# Tuning a nanobody against UPF0102 protein CCAX7_44620

The target is the UPF0102 protein CCAX7_44620 from Armatimonadota, or possibly one domain of it. The site is a surface of helices, strands and loops that mixes hydrophobic and charged side chains.

Target sequence: MEINRKAVGDAGEADTIAYLESHGYRMVDANVRPFHDMRRGEIDLIGWHGEYLVFIEVKTRRARSASSSLTPAEAVNAPKRRQLLALAEAYLSLHQLDDIPCRFDVVEVIRRRDGSAQITIIPNAFTGDDA

Starting nanobody, 114 residues: QVQLVESGGGLVQAGGSLRLSCAASGSLNGLYRMGWYRQAPGKQRELVAAIFGSGSILYADSVKGRFTLSRDNAKNTVYLQMNSLKPEDTAVYYCNVIMPRDYWGQGTQVTVSS

This is the structural model for those sequences.
Amino acid sequence: MEINRKAVGDAGEADTIAYLESHGYRMVDANVRPFHDMRRGEIDLIGWHGEYLVFIEVKTRRARSASSSLTPAEAVNAPKRRQLLALAEAYLSLHQLDDIPCRFDVVEVIRRRDGSAQITIIPNAFTGDDA
Amino acid sequence: QVQLVESGGGLVQAGGSLRLSCAASGSLNGLYRMGWYRQAPGKQRELVAAIFGSGSILYADSVKGRFTLSRDNAKNTVYLQMNSLKPEDTAVYYCNVIMPRDYWGQGTQVTVSS
């Protein structure tokens, strides 16, 4: 039995950050809890992309058919969207960034049977200001 | 314009320890990440460790449990304590800051002899 542990699991956050940076993101924060309370949630990743400060939710899933990717609705449901909006607003206030363009992206990480991962960026998965 | 100064590199025998430091100066706005990358001859630059604005720390798997990253916010300085060094850790170590732009130090050589 051969297991490729290099591409699976505990290296996933580092691989995701590297992938985002190779696609023009500049990652500046991770695992952020603006309310200091696990029950109020956390932001998985935060980075710049162009002029936007981007709040990123990472969704890790097991292997699927190669043709499937999440739709925005499948990626983040309404309760999670409300939670992420509140977390983002708190983060912006803490860092005095209230007047900058922001958006919300989802990163899908699909783990395959061979231990590799496919990373897909879903930009603008939802908005808080005009939805 | 941010200036990064690394220090603490050198030659050490396997099993030994080194402590790298990186002091950042200049126009330091909020929302920045500080960390270390390394590059061995003929290899691509790789992340070693990073500390985010939140205080969360990410380590490469190859250094977990042996390296410890810490930050002194008053001095805008990060420290990389490298214990149980192996010949495979031989590389030039680069300090890196991201605030929306990347800033890089000049690099400091770490050589681990067997």

All structures and binding changes here are computed, and none is confirmed by measurement. Numbering runs sequentially along each chain rather than following an antibody scheme.

At the start, the binder's CDR1 loop packs Leu31 against target Leu53, Tyr91, His95 and Leu97, while its Arg33 forms a salt bridge with target Glu21. CDR2 lies over target Ala14, Ile17 and Val28 to Ala30, and CDR3 meets target Arg26, Val28 and Trp48.

Every mutation is in the binder, and the partners it touches are in the target. Each trial is compared with the reference, the best design up to that point.

## Trial 1: Leu58Val

Leu58 in CDR2 packs against target Ala14 and Ile17. Does binding get worse or better with Leu58Val?

Result: Better, the prediction says, and this variant becomes the reference. Val58 keeps both contacts and adds Glu13. The binder's framework Tyr37 gains a hydrogen bond to Glu21, though its Arg33 stops packing on Val28. A shorter side chain may let the binder settle closer to this helix.

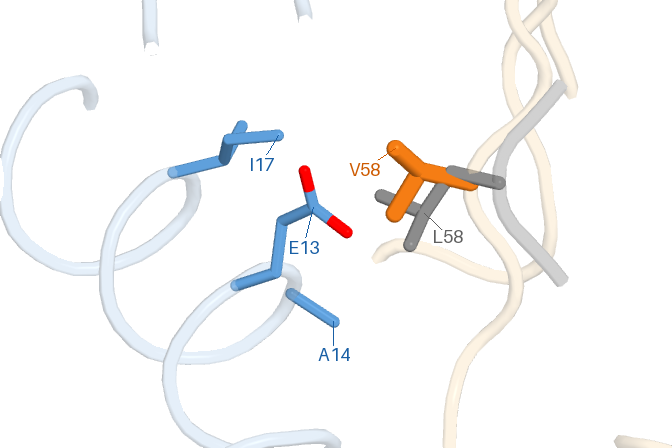
Leu58Val beside target Glu13, Ala14 and Ile17, with the old side chain gray, the new one orange and target residues blue. In every panel, a dashed line is a polar contact in that particular model; the text follows the consensus of the predictions, so the two can differ.

## Trial 2: Arg33Ile

Arg33 in CDR1 forms the salt bridge with target Glu21. How would Arg33Ile change the interaction?

Result: It is predicted to weaken it greatly, so the reference stays. No reliable binding arrangement emerges. Isoleucine is short and uncharged, and the likely cost is the lost pairing with Glu21.

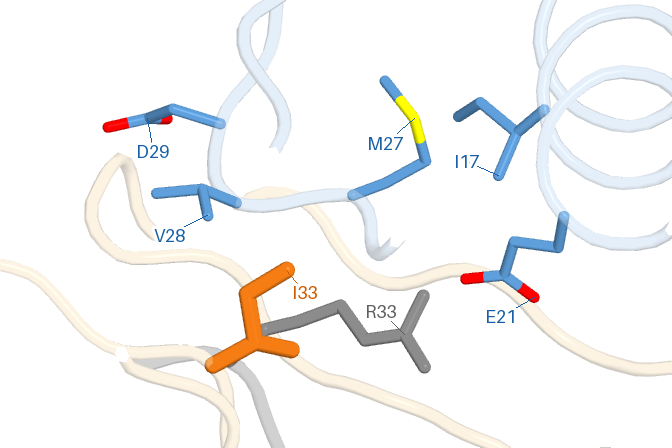
Arg33Ile with target Ile17, Glu21, Met27, Val28 and Asp29.

## Trial 3: Phe52Val

Phe52 in CDR2 covers target Ile17 and Met27 through Ala30. Does Phe52Val weaken or strengthen the association?

Result: It strengthens it in the model and is carried forward. Val52 touches only Ile17, Met27 and Val28, and the binder shifts. Its Arg33 gains packing on Arg26 and a hydrogen bond to the Met27 backbone, while its Ser54 trades a bond to Asp29 for one to Glu13. The Leu31 contact with Tyr91 and the Tyr37 bond to Glu21 are lost. The gain may come from the new placement more than from valine itself.

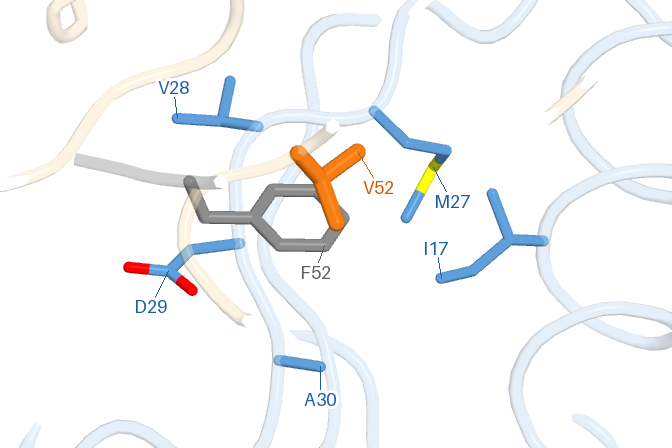
Phe52Val with target Ile17, Met27, Val28, Asp29 and Ala30.

## Trial 4: Val58Arg

Val58 now rests on target Ile17, Ala18 and Glu21. Does Val58Arg show enhanced affinity over the reference?

Result: No, predicted affinity is greatly diminished, and Val58 stays. The binder cannot be placed with confidence. Despite the acidic residues nearby, a long, charged side chain probably fits poorly against this helix.

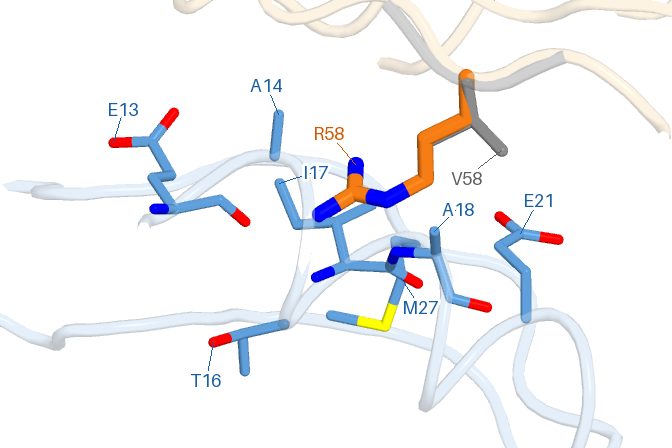
Val58Arg laid onto the earlier design's pose, near target Glu13, Ala14, Ile17, Ala18 and Glu21.

## Trial 5: Arg101Val

Arg101 in CDR3 packs against target Leu97. Is binding worse or better with Arg101Val?

Result: Most likely neither, by the prediction, so the reference stands. Val101 only grazes Leu97, which suggests that this contact contributes little.

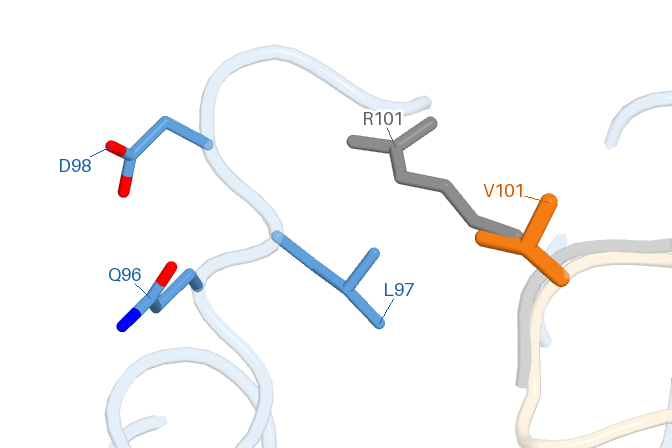
Arg101Val with target Gln96, Leu97 and Asp98.

## Trial 6: Val52Phe + Gly53Asn + Pro100Arg

In CDR2, Val52 touches target Ile17, Met27 and Val28, and Gly53 makes a backbone-to-backbone hydrogen bond with Val28. In CDR3, Pro100 has a backbone hydrogen bond with Trp48 and packs on Tyr91, His95 and Leu97. How would the three mutations change the interaction?

Result: They are predicted to strengthen it greatly, and all three enter the reference. The binder shifts again. Phe52 regains Asp29 and Ala30, Asn53 keeps the backbone bond and packs on Asp29, and Arg100 makes a backbone hydrogen bond with Arg26 and packs on Trp48. The binder's Leu31 gains Val28, Leu53 and Tyr91, while its Arg33 loses Arg26 and its Ser54 loses the Glu13 bond and packing on Ala30.

Fuller coverage of the target strand and the hydrophobic patch beside it may explain the gain, but no single mutation can take the credit.

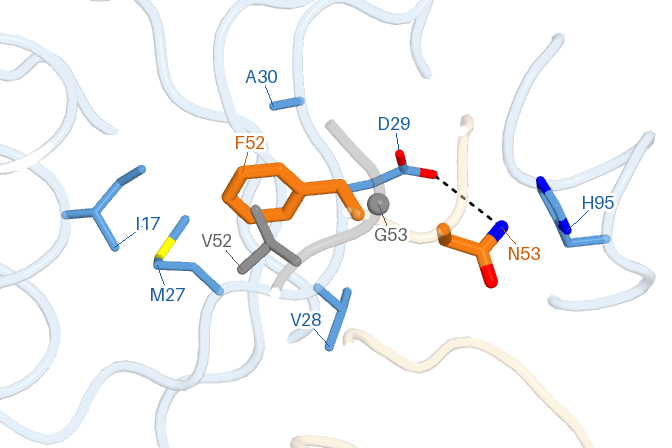
Val52Phe and Gly53Asn with target Ile17, Met27 to Ala30 and His95.

## Trial 7: Arg33Trp + Ser54Asn + Met99Ile

Arg33 pairs with target Glu21, bonds to the Met27 backbone and packs on Val28. Ser54 in CDR2 hydrogen-bonds to Asp29 and the Ala30 backbone. Met99 in CDR3 brushes Arg26, Val28 and Trp48. Does this combination weaken or strengthen the association?

Result: It weakens it sharply in the model and is dropped. No dependable complex is predicted. Losing the charge at 33 is a plausible cause, as in trial 2, but the other two mutations may contribute.

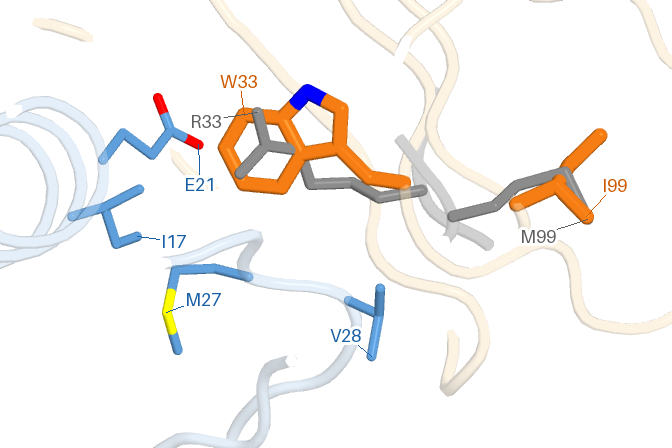
Arg33Trp and Met99Ile laid onto the earlier design's pose, with target Ile17, Glu21, Met27 and Val28.

## Trial 8: Ser54Asp

Ser54 bonds to target Asp29 through both backbone and side chain, and also to the Ala30 backbone. Does Ser54Asp enhance affinity?

Result: No, predicted affinity is diminished, and serine stays. Asp54 keeps the backbone bond, packs on Asp29 and Val32, and forms a salt bridge with Lys6, but loses serine's other two bonds. Neighboring binder residues Asn53 and Ser56 also rearrange their contacts. The lost bonds and a negative charge beside Asp29 probably outweigh the new salt bridge.

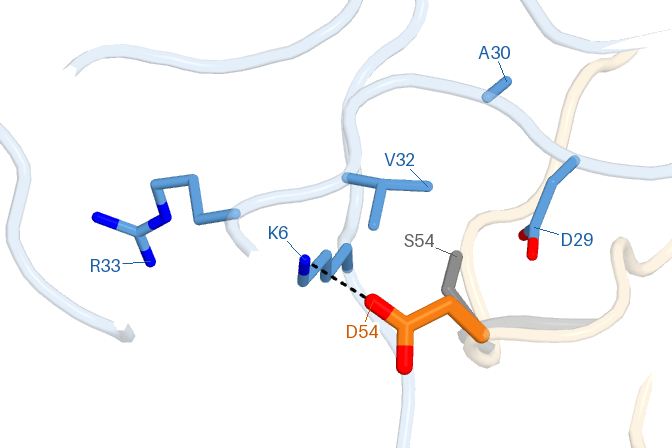
Ser54Asp with the target's Lys6, Asp29, Ala30, Val32 and Arg33.

## Trial 9: Asp102Pro

Asp102 in CDR3 has only a faint contact with target Arg26. Does binding get worse or better with Asp102Pro?

Result: Neither, going by the prediction, and the reference is unchanged. Pro102 packs on Arg26 to no clear benefit, so the position seems peripheral.

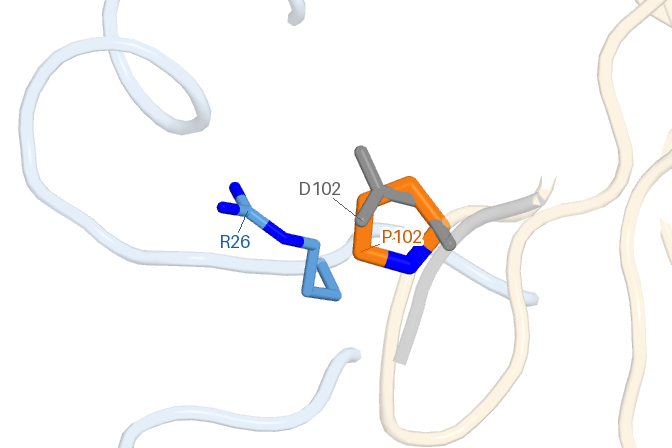
Asp102Pro beside target Arg26.

## Trial 10: Phe52Ile

Phe52 spans target Ile17 and Met27 through Ala30. How would Phe52Ile change the interaction?

Result: It is predicted to weaken it greatly, so Phe52 stays. Ile52 reaches only Asp29 and Ala30. The binder's Ser56 loses Ala30 and Asn31, and its Val58 loses Glu13. The ring appears to bridge helix and strand in this arrangement. Valine helped in trial 3, but with different residues at 53 and 100 and a shift in placement, so the preferred size seems to depend on context.

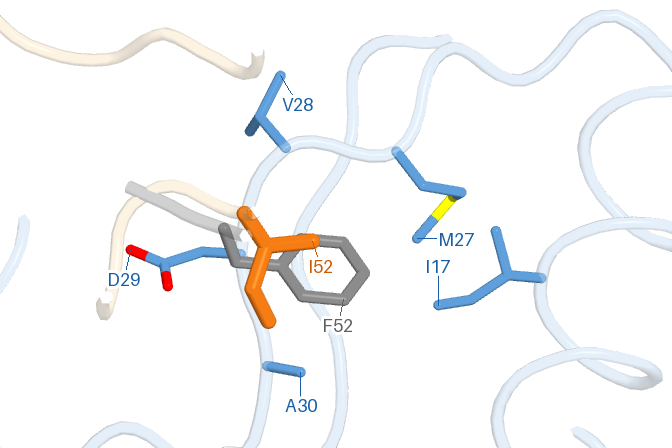
Phe52Ile with target Ile17, Met27, Val28, Asp29 and Ala30.

## Trial 11: Leu31Gln + Arg33Lys + Ser56Met

Leu31 packs on target Val28, Leu53, Tyr91, His95 and Leu97. Arg33 engages Glu21, Met27 and Val28. Ser56 in CDR2 touches Ala30 and hydrogen-bonds to target Asn31. Does this combination weaken or strengthen the association?

Result: It does neither in the model and is not adopted. Gln31 loses the two leucines but hydrogen-bonds to His95. Lys33 keeps the salt bridge and packs on Met27 and Val28, and Met56 packs on Glu13, Ala30 and Asn31. The binder's Ser54 loses a bond to Asp29, and its Val58 loses Glu13 and Ile17. Gains and losses may cancel, and the outcome fits a need for positive charge at 33.

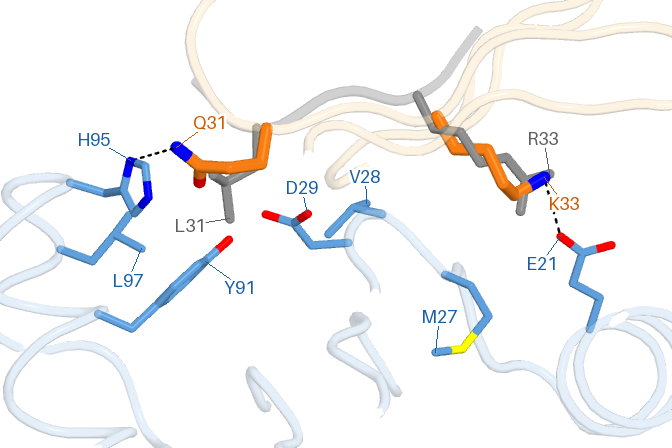
Leu31Gln and Arg33Lys with target Glu21, Met27 to Asp29, Tyr91, His95 and Leu97.

## Trial 12: Met99Ile

Met99 makes only glancing contact with target Arg26, Val28 and Trp48. Does Met99Ile show enhanced affinity?

Result: No, predicted affinity is greatly diminished, and Met99 stays. Ile99 makes a backbone hydrogen bond with Trp48, and the binder's Ser56 swaps its bond to Asn31 for one to the Ala30 backbone. These contacts do not explain so large a drop. Branching close to the backbone might alter the shape of CDR3. This mutation alone could also account for trial 7.

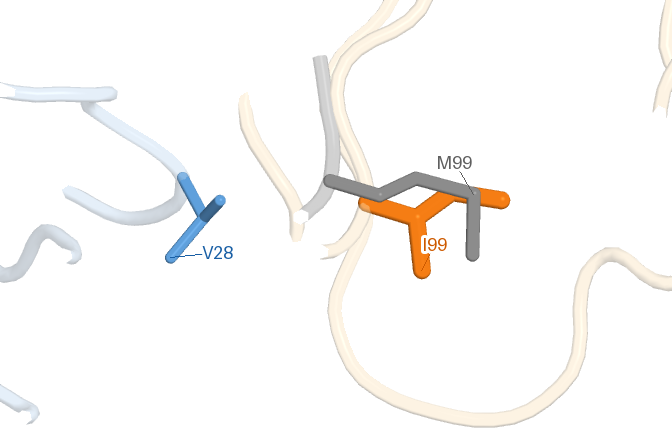
Met99Ile near target Val28.

## Trial 13: Asp102Val

Asp102 sits at the fringe of target Arg26. Is binding worse or better with Asp102Val?

Result: The prediction is about the same, so the reference holds. Val102 packs on Arg26 as proline did, again suggesting that the negative charge is dispensable.

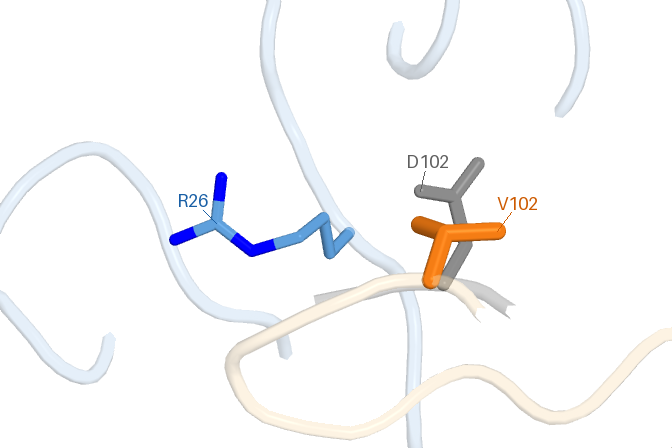
Asp102Val beside target Arg26.

## Trial 14: Asn53Val

Asn53 shares a backbone hydrogen bond with target Val28 and packs on Asp29. How would Asn53Val change the interaction?

Result: It is not expected to change it, and Asn53 stays. Val53 keeps both contacts, so the asparagine amide seems unnecessary.

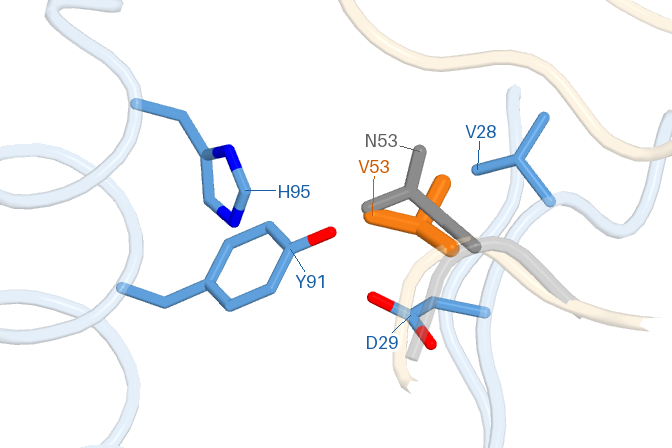
Asn53Val with target Val28, Asp29, Tyr91 and His95.

## Trial 15: Arg101Tyr

Arg101 now just skims target Arg26. Does Arg101Tyr weaken or strengthen the association?

Result: It does neither in the model, leaving the reference in place. Tyr101 is just as loosely engaged with Arg26, which probably explains the indifference.

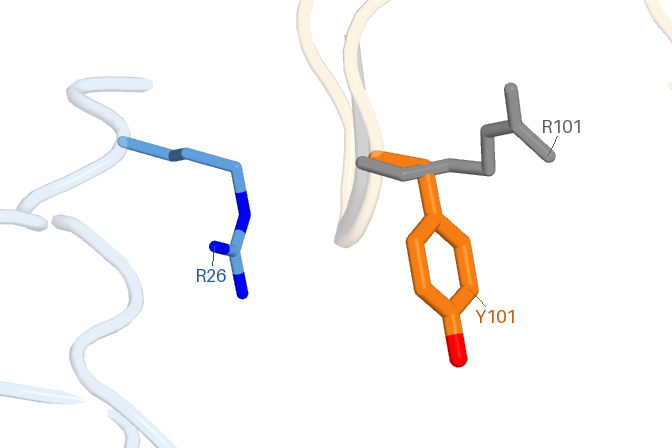
Arg101Tyr beside target Arg26.

## Trial 16: Phe52Ile + Ser54Arg + Ile98Phe

Phe52 covers target Ile17 and Met27 through Ala30, Ser54 bonds to Asp29 and Ala30, and Ile98 in CDR3 packs on Arg26. Does this combination enhance affinity?

Result: No, predicted affinity is greatly diminished, and the variant is dropped. Ile52 touches only Met27 to Asp29. Arg54 packs on Val32 and forms a salt bridge with Asp29, and Phe98 packs on Arg26 and Trp48. The binder shifts, taking its Arg33 off the Met27 backbone and close to the like-charged Arg26, while its Tyr37 bonds to Arg26 instead of Glu21. Phe52Ile was very costly alone, so the other two mutations cannot be judged separately.

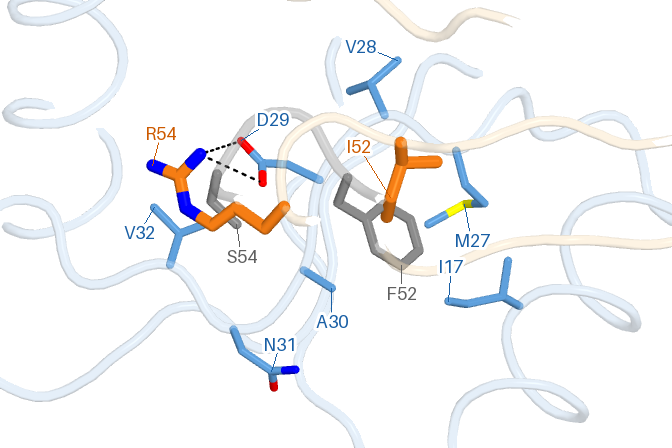
Phe52Ile and Ser54Arg with target Ile17 and Met27 to Val32.

## The resulting design

The best design overall comes from trial 6. It differs from the start by Gly53Asn + Leu58Val + Pro100Arg and is predicted to bind far better, with a confidently modelled interface.

Final sequence: QVQLVESGGGLVQAGGSLRLSCAASGSLNGLYRMGWYRQAPGKQRELVAAIFNSGSIVYADSVKGRFTLSRDNAKNTVYLQMNSLKPEDTAVYYCNVIMRRDYWGQGTQVTVSS

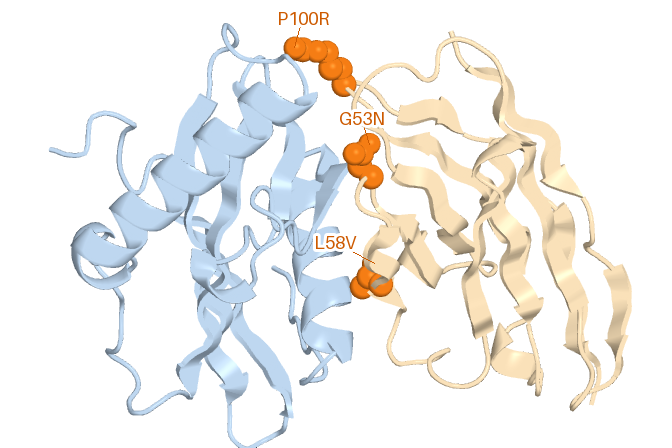
The whole final complex, with the target pale blue, the binder pale orange and side chains that differ from the start as orange spheres.

## What this target wants from a binder

The predictions favor a binder that lies along the target's Arg26 to Ala30 strand and grips the adjacent helix. Binder position 33 wants a long, positive side chain for target Glu21, which binder Tyr37 also hydrogen-bonds. Arginine serves, and lysine is tolerated in the one combination tried.

In the final arrangement, CDR2 does best with phenylalanine at 52 across target Ile17 and the strand, serine at 54 for Asp29 and Ala30, and a compact valine at 58 against the helix. Position 53 supplies a backbone bond to target Val28 with either asparagine or valine.

Binder Leu31 covers the patch around target Tyr91, and binder Arg100 meets target Arg26 and Trp48, though neither is tested alone. Positions 101 and 102 accept varied side chains without a predicted gain.

The predictions argue against removing the charge at 33, and against isoleucine at 52 or 99, aspartate at 54 and arginine at 58. They also show that a new salt bridge need not improve a design, and that a residue with little direct contact, such as binder Met99, can still matter.